# Side-chain choices in a nanobody against a TfoX N-terminal domain

The target is a TfoX N-terminal domain-containing protein from an unclassified Devosia, and the sequence shown may be just one domain of it. The site is a patch of strands and loops, rich in methionine, phenylalanine and lysine. The binder is a 126-residue nanobody, numbered sequentially rather than by an antibody scheme. All structures and binding effects here come from computation, not experiment.

Target sequence: MTSMIEGTDRLRDILGDDPNIAEKKMFGGVAFMLNGNMLCGYTNKGKLMVRVGKELEAEARKLPGAQDMDFTGKKMGGMLFVDEAALEDDAALNQWIALATKFVGALPPK

Starting nanobody: QVQLVESGGGLVQAGDSLRLSCAASGRTFSLLAVAWFRQAPGKEREFVAAIYISSGNTYYADSVRGRFTISKDNAKNTVNLRMNSLKSEDTAIYYCAAVLPSEDLQPVFEDDFQYWGQGTQVTVSS

Modelled complex:
Amino acid sequence: MTSMIEGTDRLRDILGDDPNIAEKKMFGGVAFMLNGNMLCGYTNKGKLMVRVGKELEAEARKLPGAQDMDFTGKKMGGMLFVDEAALEDDAALNQWIALATKFVGALPPK
Amino acid sequence: QVQLVESGGGLVQAGDSLRLSCAASGRTFSLLAVAWFRQAPGKEREFVAAIYISSGNTYYADSVRGRFTISKDNAKNTVNLRMNSLKSEDTAIYYCAAVLPSEDLQPVFEDDFQYWGQGTQVTVSS
């Protein structure tokens, strides 16, 4: 089981020192913001969350490990959890982050 | 629109318990989350506890974890904060706050709260 601290460190390593990315505490975890828009993060329970958007959700669900995100109790279209078993190697994590970046990077900055 | 009214504040001794209540009216079942914040004199307002209304999932600041419990009462349209083992550093005005879902439904951040009550004073003496 990946802790939130371990997961967040992995994301920092992948996202690097990009000045357009900032960390922001959310209720239940830590999020990484790209130009003020949520990109990805880890929950307090050690689950990766990614924002792929409604347009890319069908494509994203073809990747191993996609899970519905419902911790708020409401459907969160365009947001997915990713099963930690699918993230054992960094290539898989990079693939998820690339998909999220494709969607979020096209959004107007906040 | 959503209106929030806090109650239950008062003067207590260190080690005592208090129960704060936040009465919500208006479009209350469309709320995404309700939280308690507090502001001590001369300090910035700080997060205390939050609850997602639909799921019931709860979150706490480290300074209150294990001592405070946030809960909802759907029958009364209230969100309650039970504060146990109170300390003098818990002295503050306590505010109830709420947020509605946005079009891009996302996890809630501390700066997302749109609706605020007027606050209730909690004073903990030694």

At the outset, the binder's F47, A50, Y59, V108, E110 and F113 surround target F27. CDR2 also meets the target loop around F71, while CDR3 lies across target M26, M33 and M38. Each design is compared with its parent, the best design so far. Replacement positions always refer to the binder.

## CDR3 and the surface around F27

Carrying N to M at position 57 and V to M at position 108, the binder is predicted to be about unchanged in binding. M57 trades a hydrogen bond to the backbone of target F71 for packing against that residue. M108 keeps the backbone hydrogen bond to target F27 and reaches M26, M49 and F71. The pose shifts, gaining contact with target K45 but losing G73 and K74, so the effects may cancel. The parent stays.

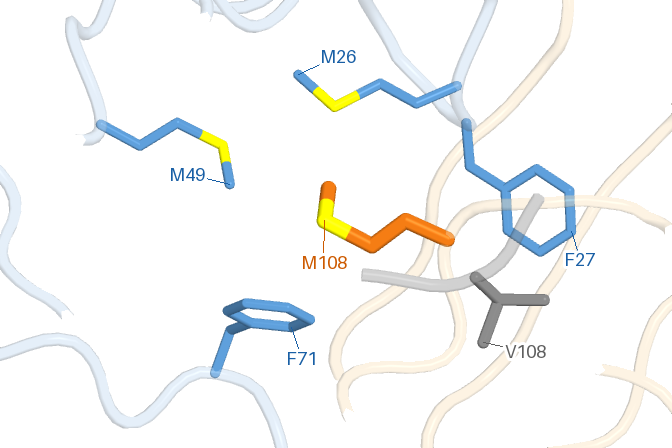
V to M at position 108 beside target M26, F27, M49 and F71, with the old side chain gray, the new one orange and target residues blue. Dashes in these pictures mark polar contacts in a single prediction; the text counts only contacts that most of the models share.

E to K at position 110 with F to Q at position 113 likely makes a far looser binder than the parent. Both original residues lie against target F27, and the variant has no reliable modeled pose. The charge reversal, the polar side chain beside a hydrophobic ring, or both may be responsible. Neither is kept.

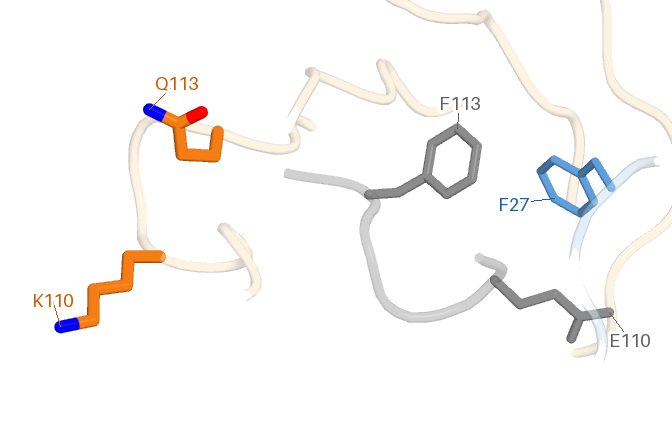
E to K at position 110 and F to Q at position 113 near target F27, overlaid on the parent's pose.

After Q to V at position 106 and P to L at position 107, predicted binding deteriorates. V106 rests on target M76 and M79, where glutamine only grazes the surface. L107 adds target M49 and M69 but gives up M76, and the binder's L32 and P101 leave target K74. Losing proline's backbone constraint may matter, though the contacts do not settle the cause. The pair is dropped.

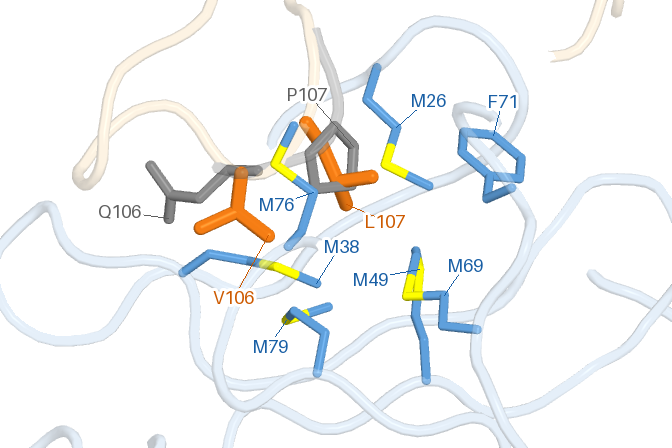
Q to V at position 106 and P to L at position 107 among target M26, M38, M49, M69, F71, M76 and M79.

According to the prediction, L to I at position 105 with F to Y at position 113 makes the binder much worse at holding the target. No dependable pose emerges. In the parent, L105 only brushes target K74 to M76, whereas F113 sits against target F27, where an added hydroxyl might be hard to accommodate. The parent remains.

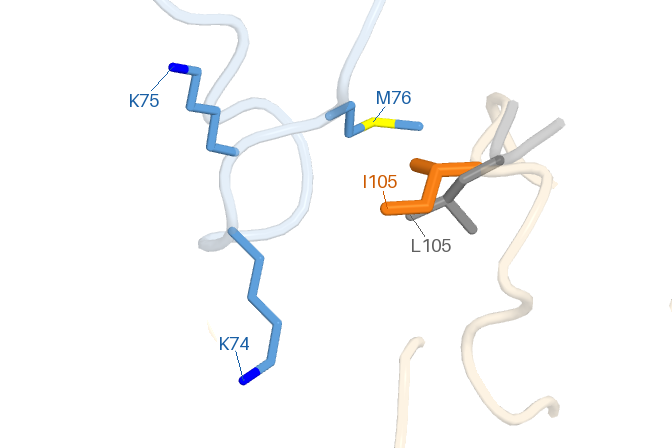
L to I at position 105 near target K74, K75 and M76.

## CDR2 and the neighboring loop contacts

When Y to W at position 59 is modeled, the complex is stabilized. Tyrosine touches target F27 and G28, while tryptophan keeps F27 and extends to T43 and K45. The backbones of binder T58 and Y60 now hydrogen-bond to target K45 and N44, respectively, although some contacts with T72 to K74 disappear. The broader ring probably helps by bridging F27 and the neighboring stretch of target. This design becomes the parent.

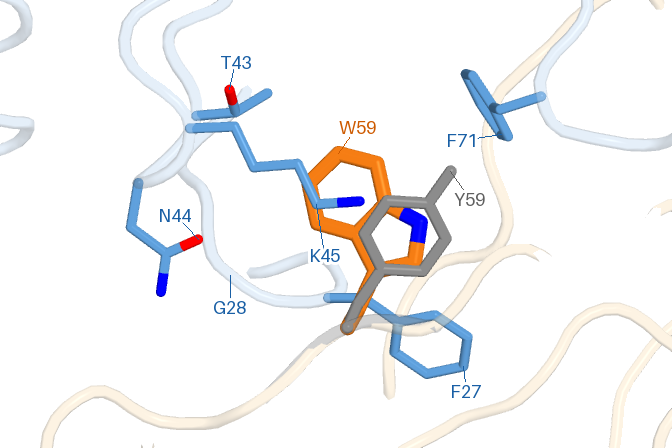
Y to W at position 59 with target F27, G28, T43, N44, K45 and F71, the old binder overlaid on the new pose.

The binder bearing Y to F at position 52 and P to F at position 107 is predicted to engage the target about as tightly as the parent does. F52 preserves the packing on target F27, F71 and T72, suggesting that the hydroxyl is dispensable. F107 keeps target M26 and M49 and exchanges M38 for F71, so a large ring can fit here. Neither is carried forward.

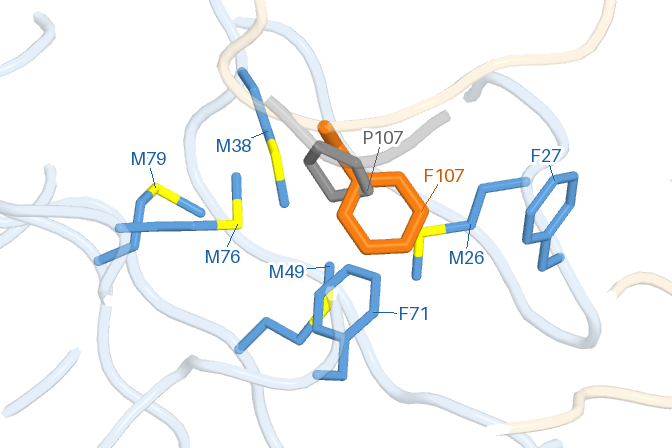
P to F at position 107 among target M26, F27, M38, M49, F71, M76 and M79.

Carrying L to F at position 32 and F to H at position 109, the binder is severely impaired in predicted binding. Its placement on the target becomes uncertain. In the parent, L32 touches target T72, and F109 covers target K24, M26, A31 and M33. Polar histidine may suit that largely hydrophobic patch poorly, but added bulk at position 32 could also contribute. Both are discarded.

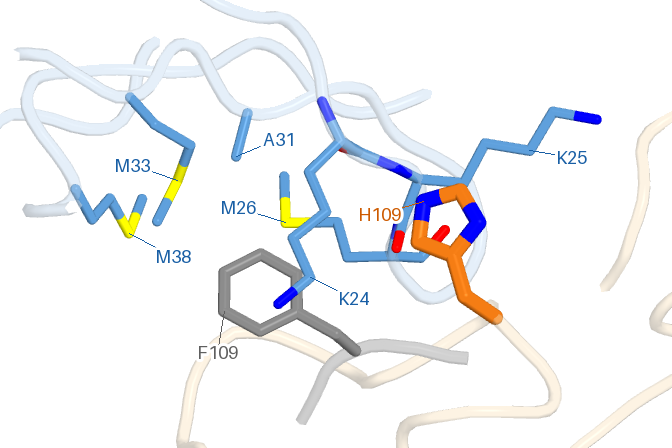
F to H at position 109 near target K24, M26, A31 and M33, overlaid on the parent's pose.

L to A at position 32 with V to A at position 108 likely makes a looser binder than the parent. A32 no longer reaches target T72. A108 still touches target F27, but nearby F109 loses target M33. The shorter side chains plausibly leave the interface less well filled, and the parent stands.

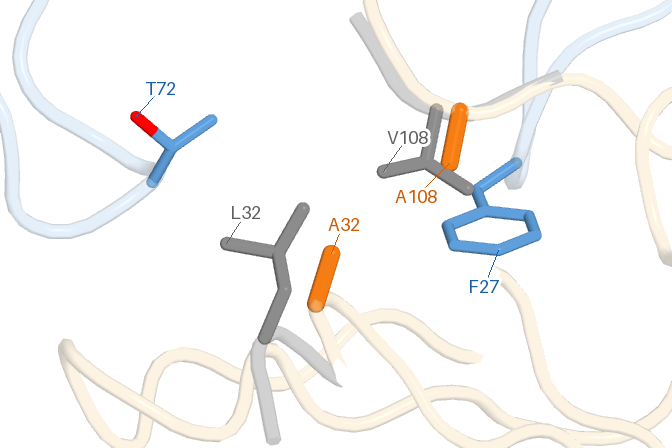
L to A at position 32 and V to A at position 108 with target F27 and T72.

After Y to A at position 52 and S to G at position 54, computed binding deteriorates. A52 retains target T72 but loses F27 and F71, while position 54 only skims the target in either form. Binder T58 also loses its hydrogen bond to target K45. The missing ring is the likelier cause, although it is not isolated here. Neither replacement is kept.

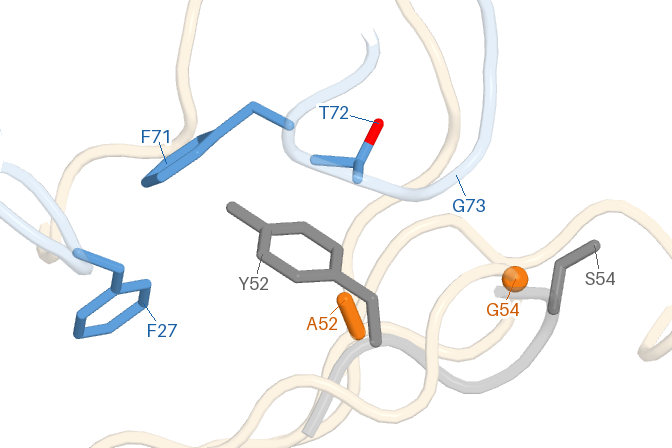
Y to A at position 52 and S to G at position 54 beside target F27, F71, T72 and G73.

## The M76 edge and the CDR2 face

According to the prediction, S to T at position 54 with L to I at position 105 makes the binder no better or worse at holding the target. Both remain peripheral, with T54 grazing target T72 and I105 grazing target M76. Tolerance of isoleucine here points toward Y113 as the problem in the earlier pairing, though the parent differs. The parent is retained.

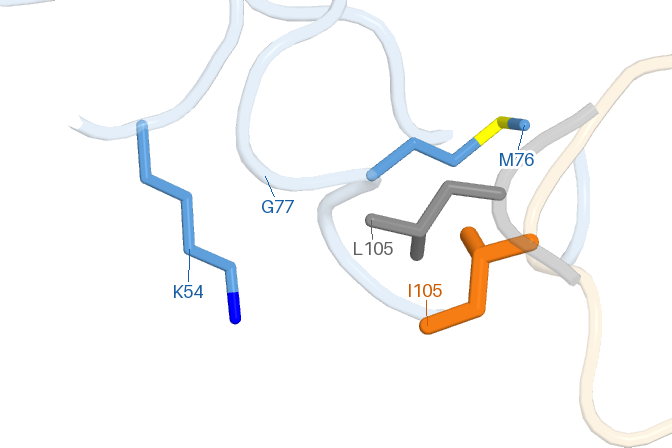
L to I at position 105 near target K54, M76 and G77.

When A to S at position 50 and W to H at position 59 are modeled, the complex is destabilized. S50 still meets target F27, but brings a hydroxyl to a nonpolar contact. H59 falls back to target F27 and G28, and the hydrogen bonds from binder T58, Y60 and D62 to target N44 and K45 vanish. This fits a need for tryptophan's reach, although serine may share the cost. W59 and A50 stay.

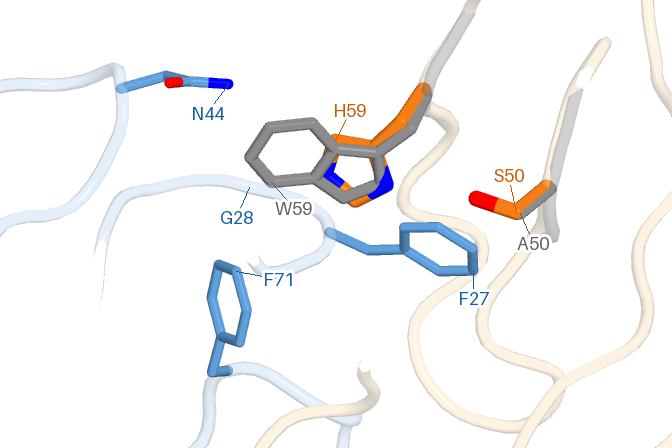
A to S at position 50 and W to H at position 59 with target F27, G28, N44 and F71, the old binder overlaid on the new pose.

The binder bearing Y to L at position 52 and W to L at position 59 is expected to engage the target far less tightly than the parent does. The model cannot place it with confidence. Both original rings touch target F27 and link it to neighboring surfaces. Leucine is hydrophobic too, so the result suggests that size or flatness matters at one or both positions. The pair is set aside.

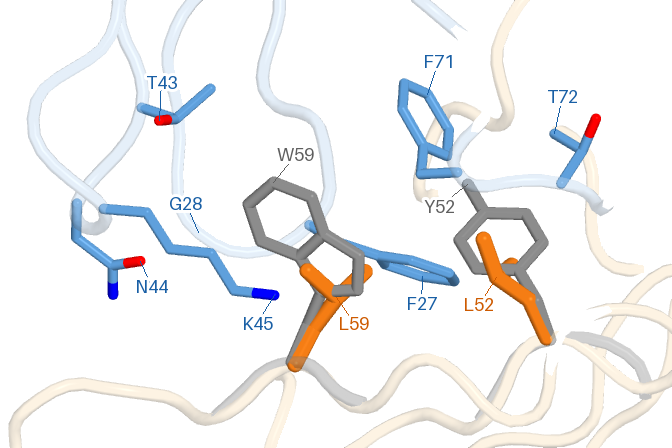
Y to L at position 52 and W to L at position 59 near target F27, T43, K45, F71 and T72, overlaid on the parent's pose.

Carrying L to Q at position 105, the binder is essentially unchanged in predicted binding. Leucine's faint contacts with target M76, G77 and M79 give way to a hydrogen bond to the G77 backbone. At this edge, the new bond may merely replace one with water. The parent stays.

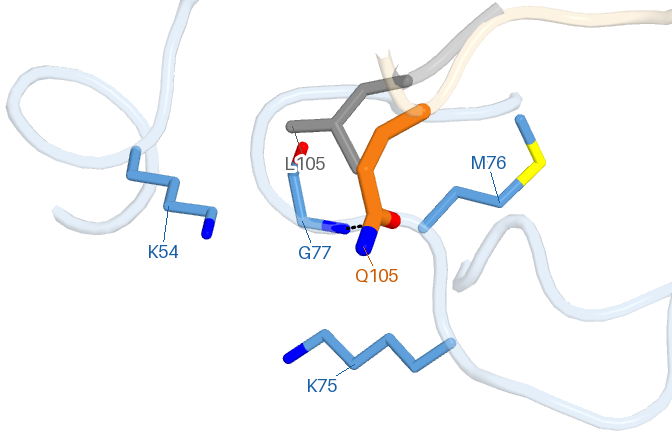
L to Q at position 105 near target K54, K75, M76 and G77.

Y to M at position 52 with N to Y at position 57 likely makes a much looser binder than the parent. M52 touches the same target residues as tyrosine. Y57 still lies against target F71, but hydrogen-bonds to K45 instead of the F71 backbone. These contacts do not explain so large a drop, though flexible methionine may be a poor substitute for a ring. Neither is adopted.

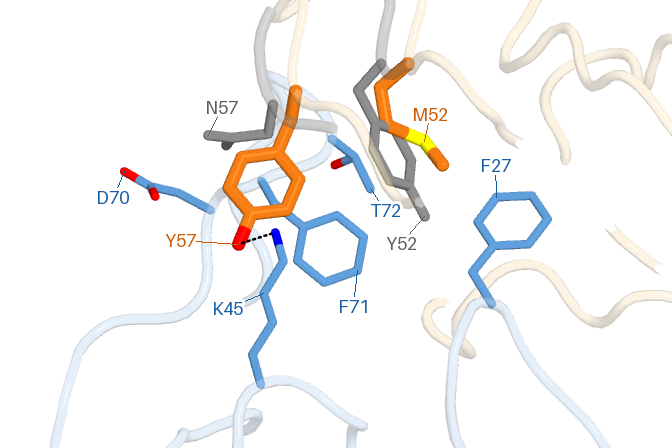
Y to M at position 52 and N to Y at position 57 among target F27, K45, D70, F71 and T72.

## The K74 loop and the residues enclosing F27

After L to D at position 105 and Q to L at position 106, predicted binding improves. D105 forms a salt bridge with target K74 and packs against M76. L106 rests on target R51 and M79, where glutamine makes little contact. Charge pairing and added nonpolar packing both suit this surface, but their contributions cannot be separated. Both replacements enter the new parent.

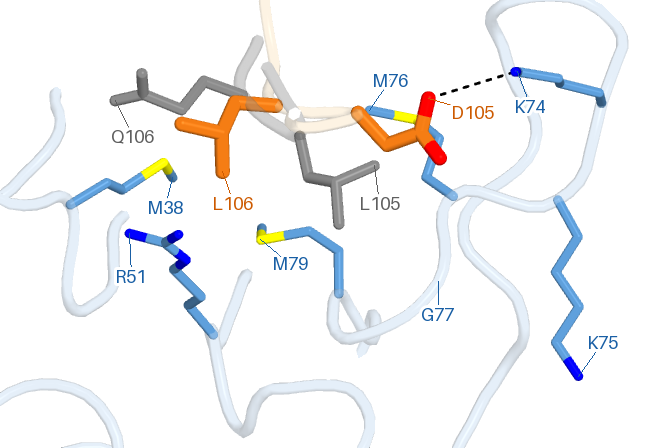
L to D at position 105 and Q to L at position 106 with target M38, R51, K74, M76 and M79.

According to the prediction, E to W at position 110 leaves the binder about as good at holding the target as the parent. Glutamate touches target M26 and F27, while tryptophan lies against K25 and M26 and hydrogen-bonds to their backbones. The negative charge therefore seems unnecessary, yet the new contacts bring no clear gain. E110 stays.

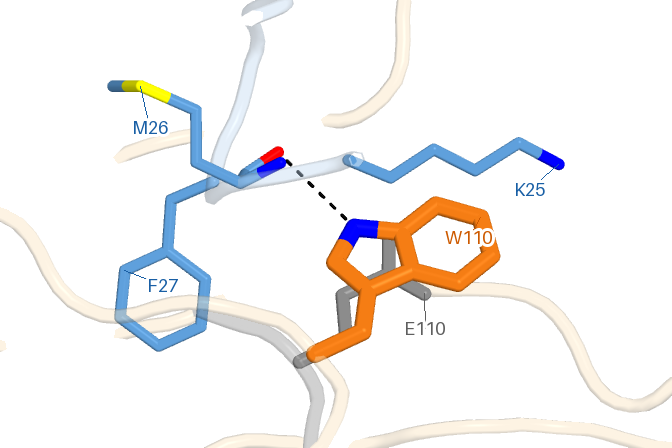
E to W at position 110 beside target K25, M26 and F27.

When Y to S at position 52 is modeled, the complex is greatly destabilized. Serine loses target F27 and F71 and scarcely reaches T72. Farther away, W59 loses target T43 and D105 loses its salt bridge to target K74. This lone replacement suggests that the ring helps seat the whole interface, consistent with phenylalanine being the only tolerated substitute tried. Y52 is retained.

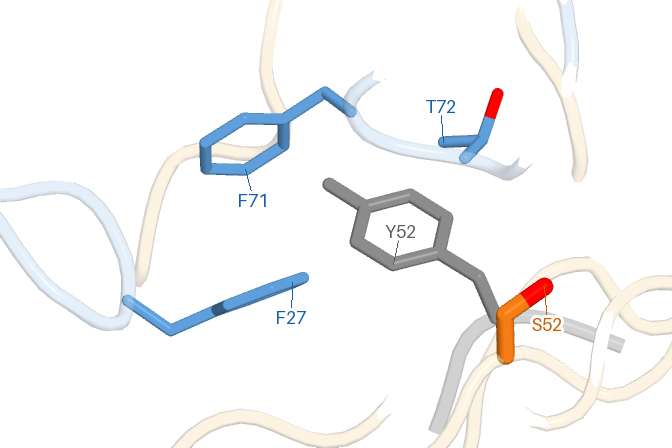
Y to S at position 52 beside target F27, F71 and T72.

The binder bearing F to S at position 29 and F to L at position 113 is predicted to engage the target far more tightly than the parent does. Position 29 has no stable target contact in either form. L113 still meets target F27, now joined by binder A35, and binder N57 moves its hydrogen bond from target F71 to K45. Compact, nonpolar leucine may let F27 settle better, but an indirect effect of S29 is also possible. Both are kept.

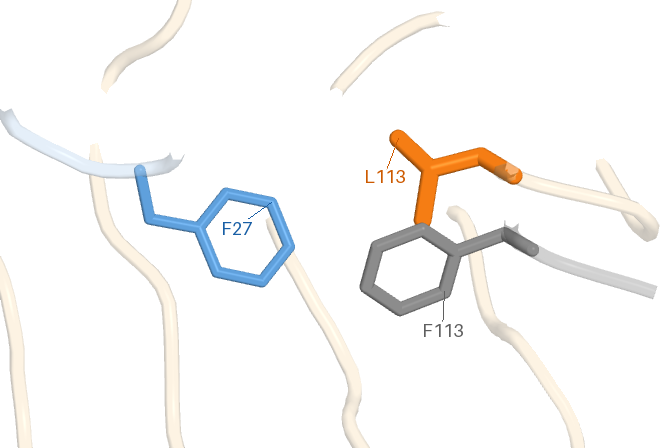
F to L at position 113 beside target F27.

## What the target asks of a binder

That design is the best overall, with a confidently modeled interface and predicted binding far better than at the start. It carries S29, W59, D105, L106 and L113.

Final nanobody: QVQLVESGGGLVQAGDSLRLSCAASGRTSSLLAVAWFRQAPGKEREFVAAIYISSGNTWYADSVRGRFTISKDNAKNTVNLRMNSLKSEDTAIYYCAAVLPSEDDLPVFEDDLQYWGQGTQVTVSS

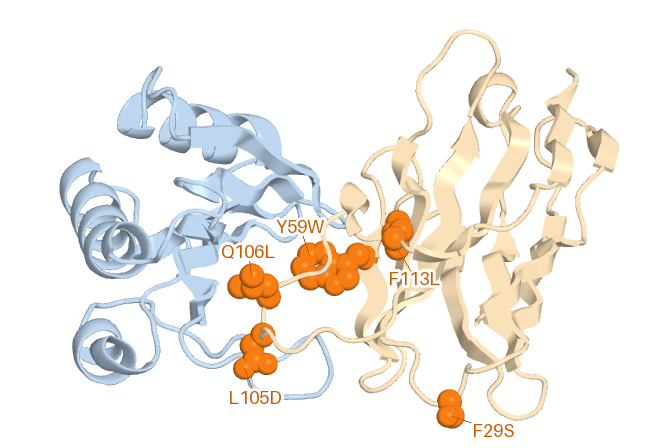
The whole final complex, with the target pale blue, the binder pale orange and side chains that differ from the start as orange spheres.

The predictions favor a largely nonpolar enclosure for target F27, formed by binder A35, F47, A50, Y52, W59, V108 and L113. The clearest preferences, supported by single replacements, are an aromatic ring at position 52, spanning target F27 and F71, and tryptophan at position 59, reaching T43 and K45. Hydrogen bonds to target N44 and K45 accompany that reach.

In CDR3, the predictions favor keeping P107 and F109 over the target's methionines, with aspartate at position 105 facing target K74 and leucine at position 106 against target M38 and R51. Leucine at position 113 is favored in combination with S29. The evidence for these comes from paired replacements.

The changes to avoid are nonaromatic residues at position 52 and, less certainly, smaller side chains at positions 59 and 108 or polar groups at positions 109 and 113. Extra contacts alone do not ensure better predicted binding, as the replacements at positions 107 and 110 show.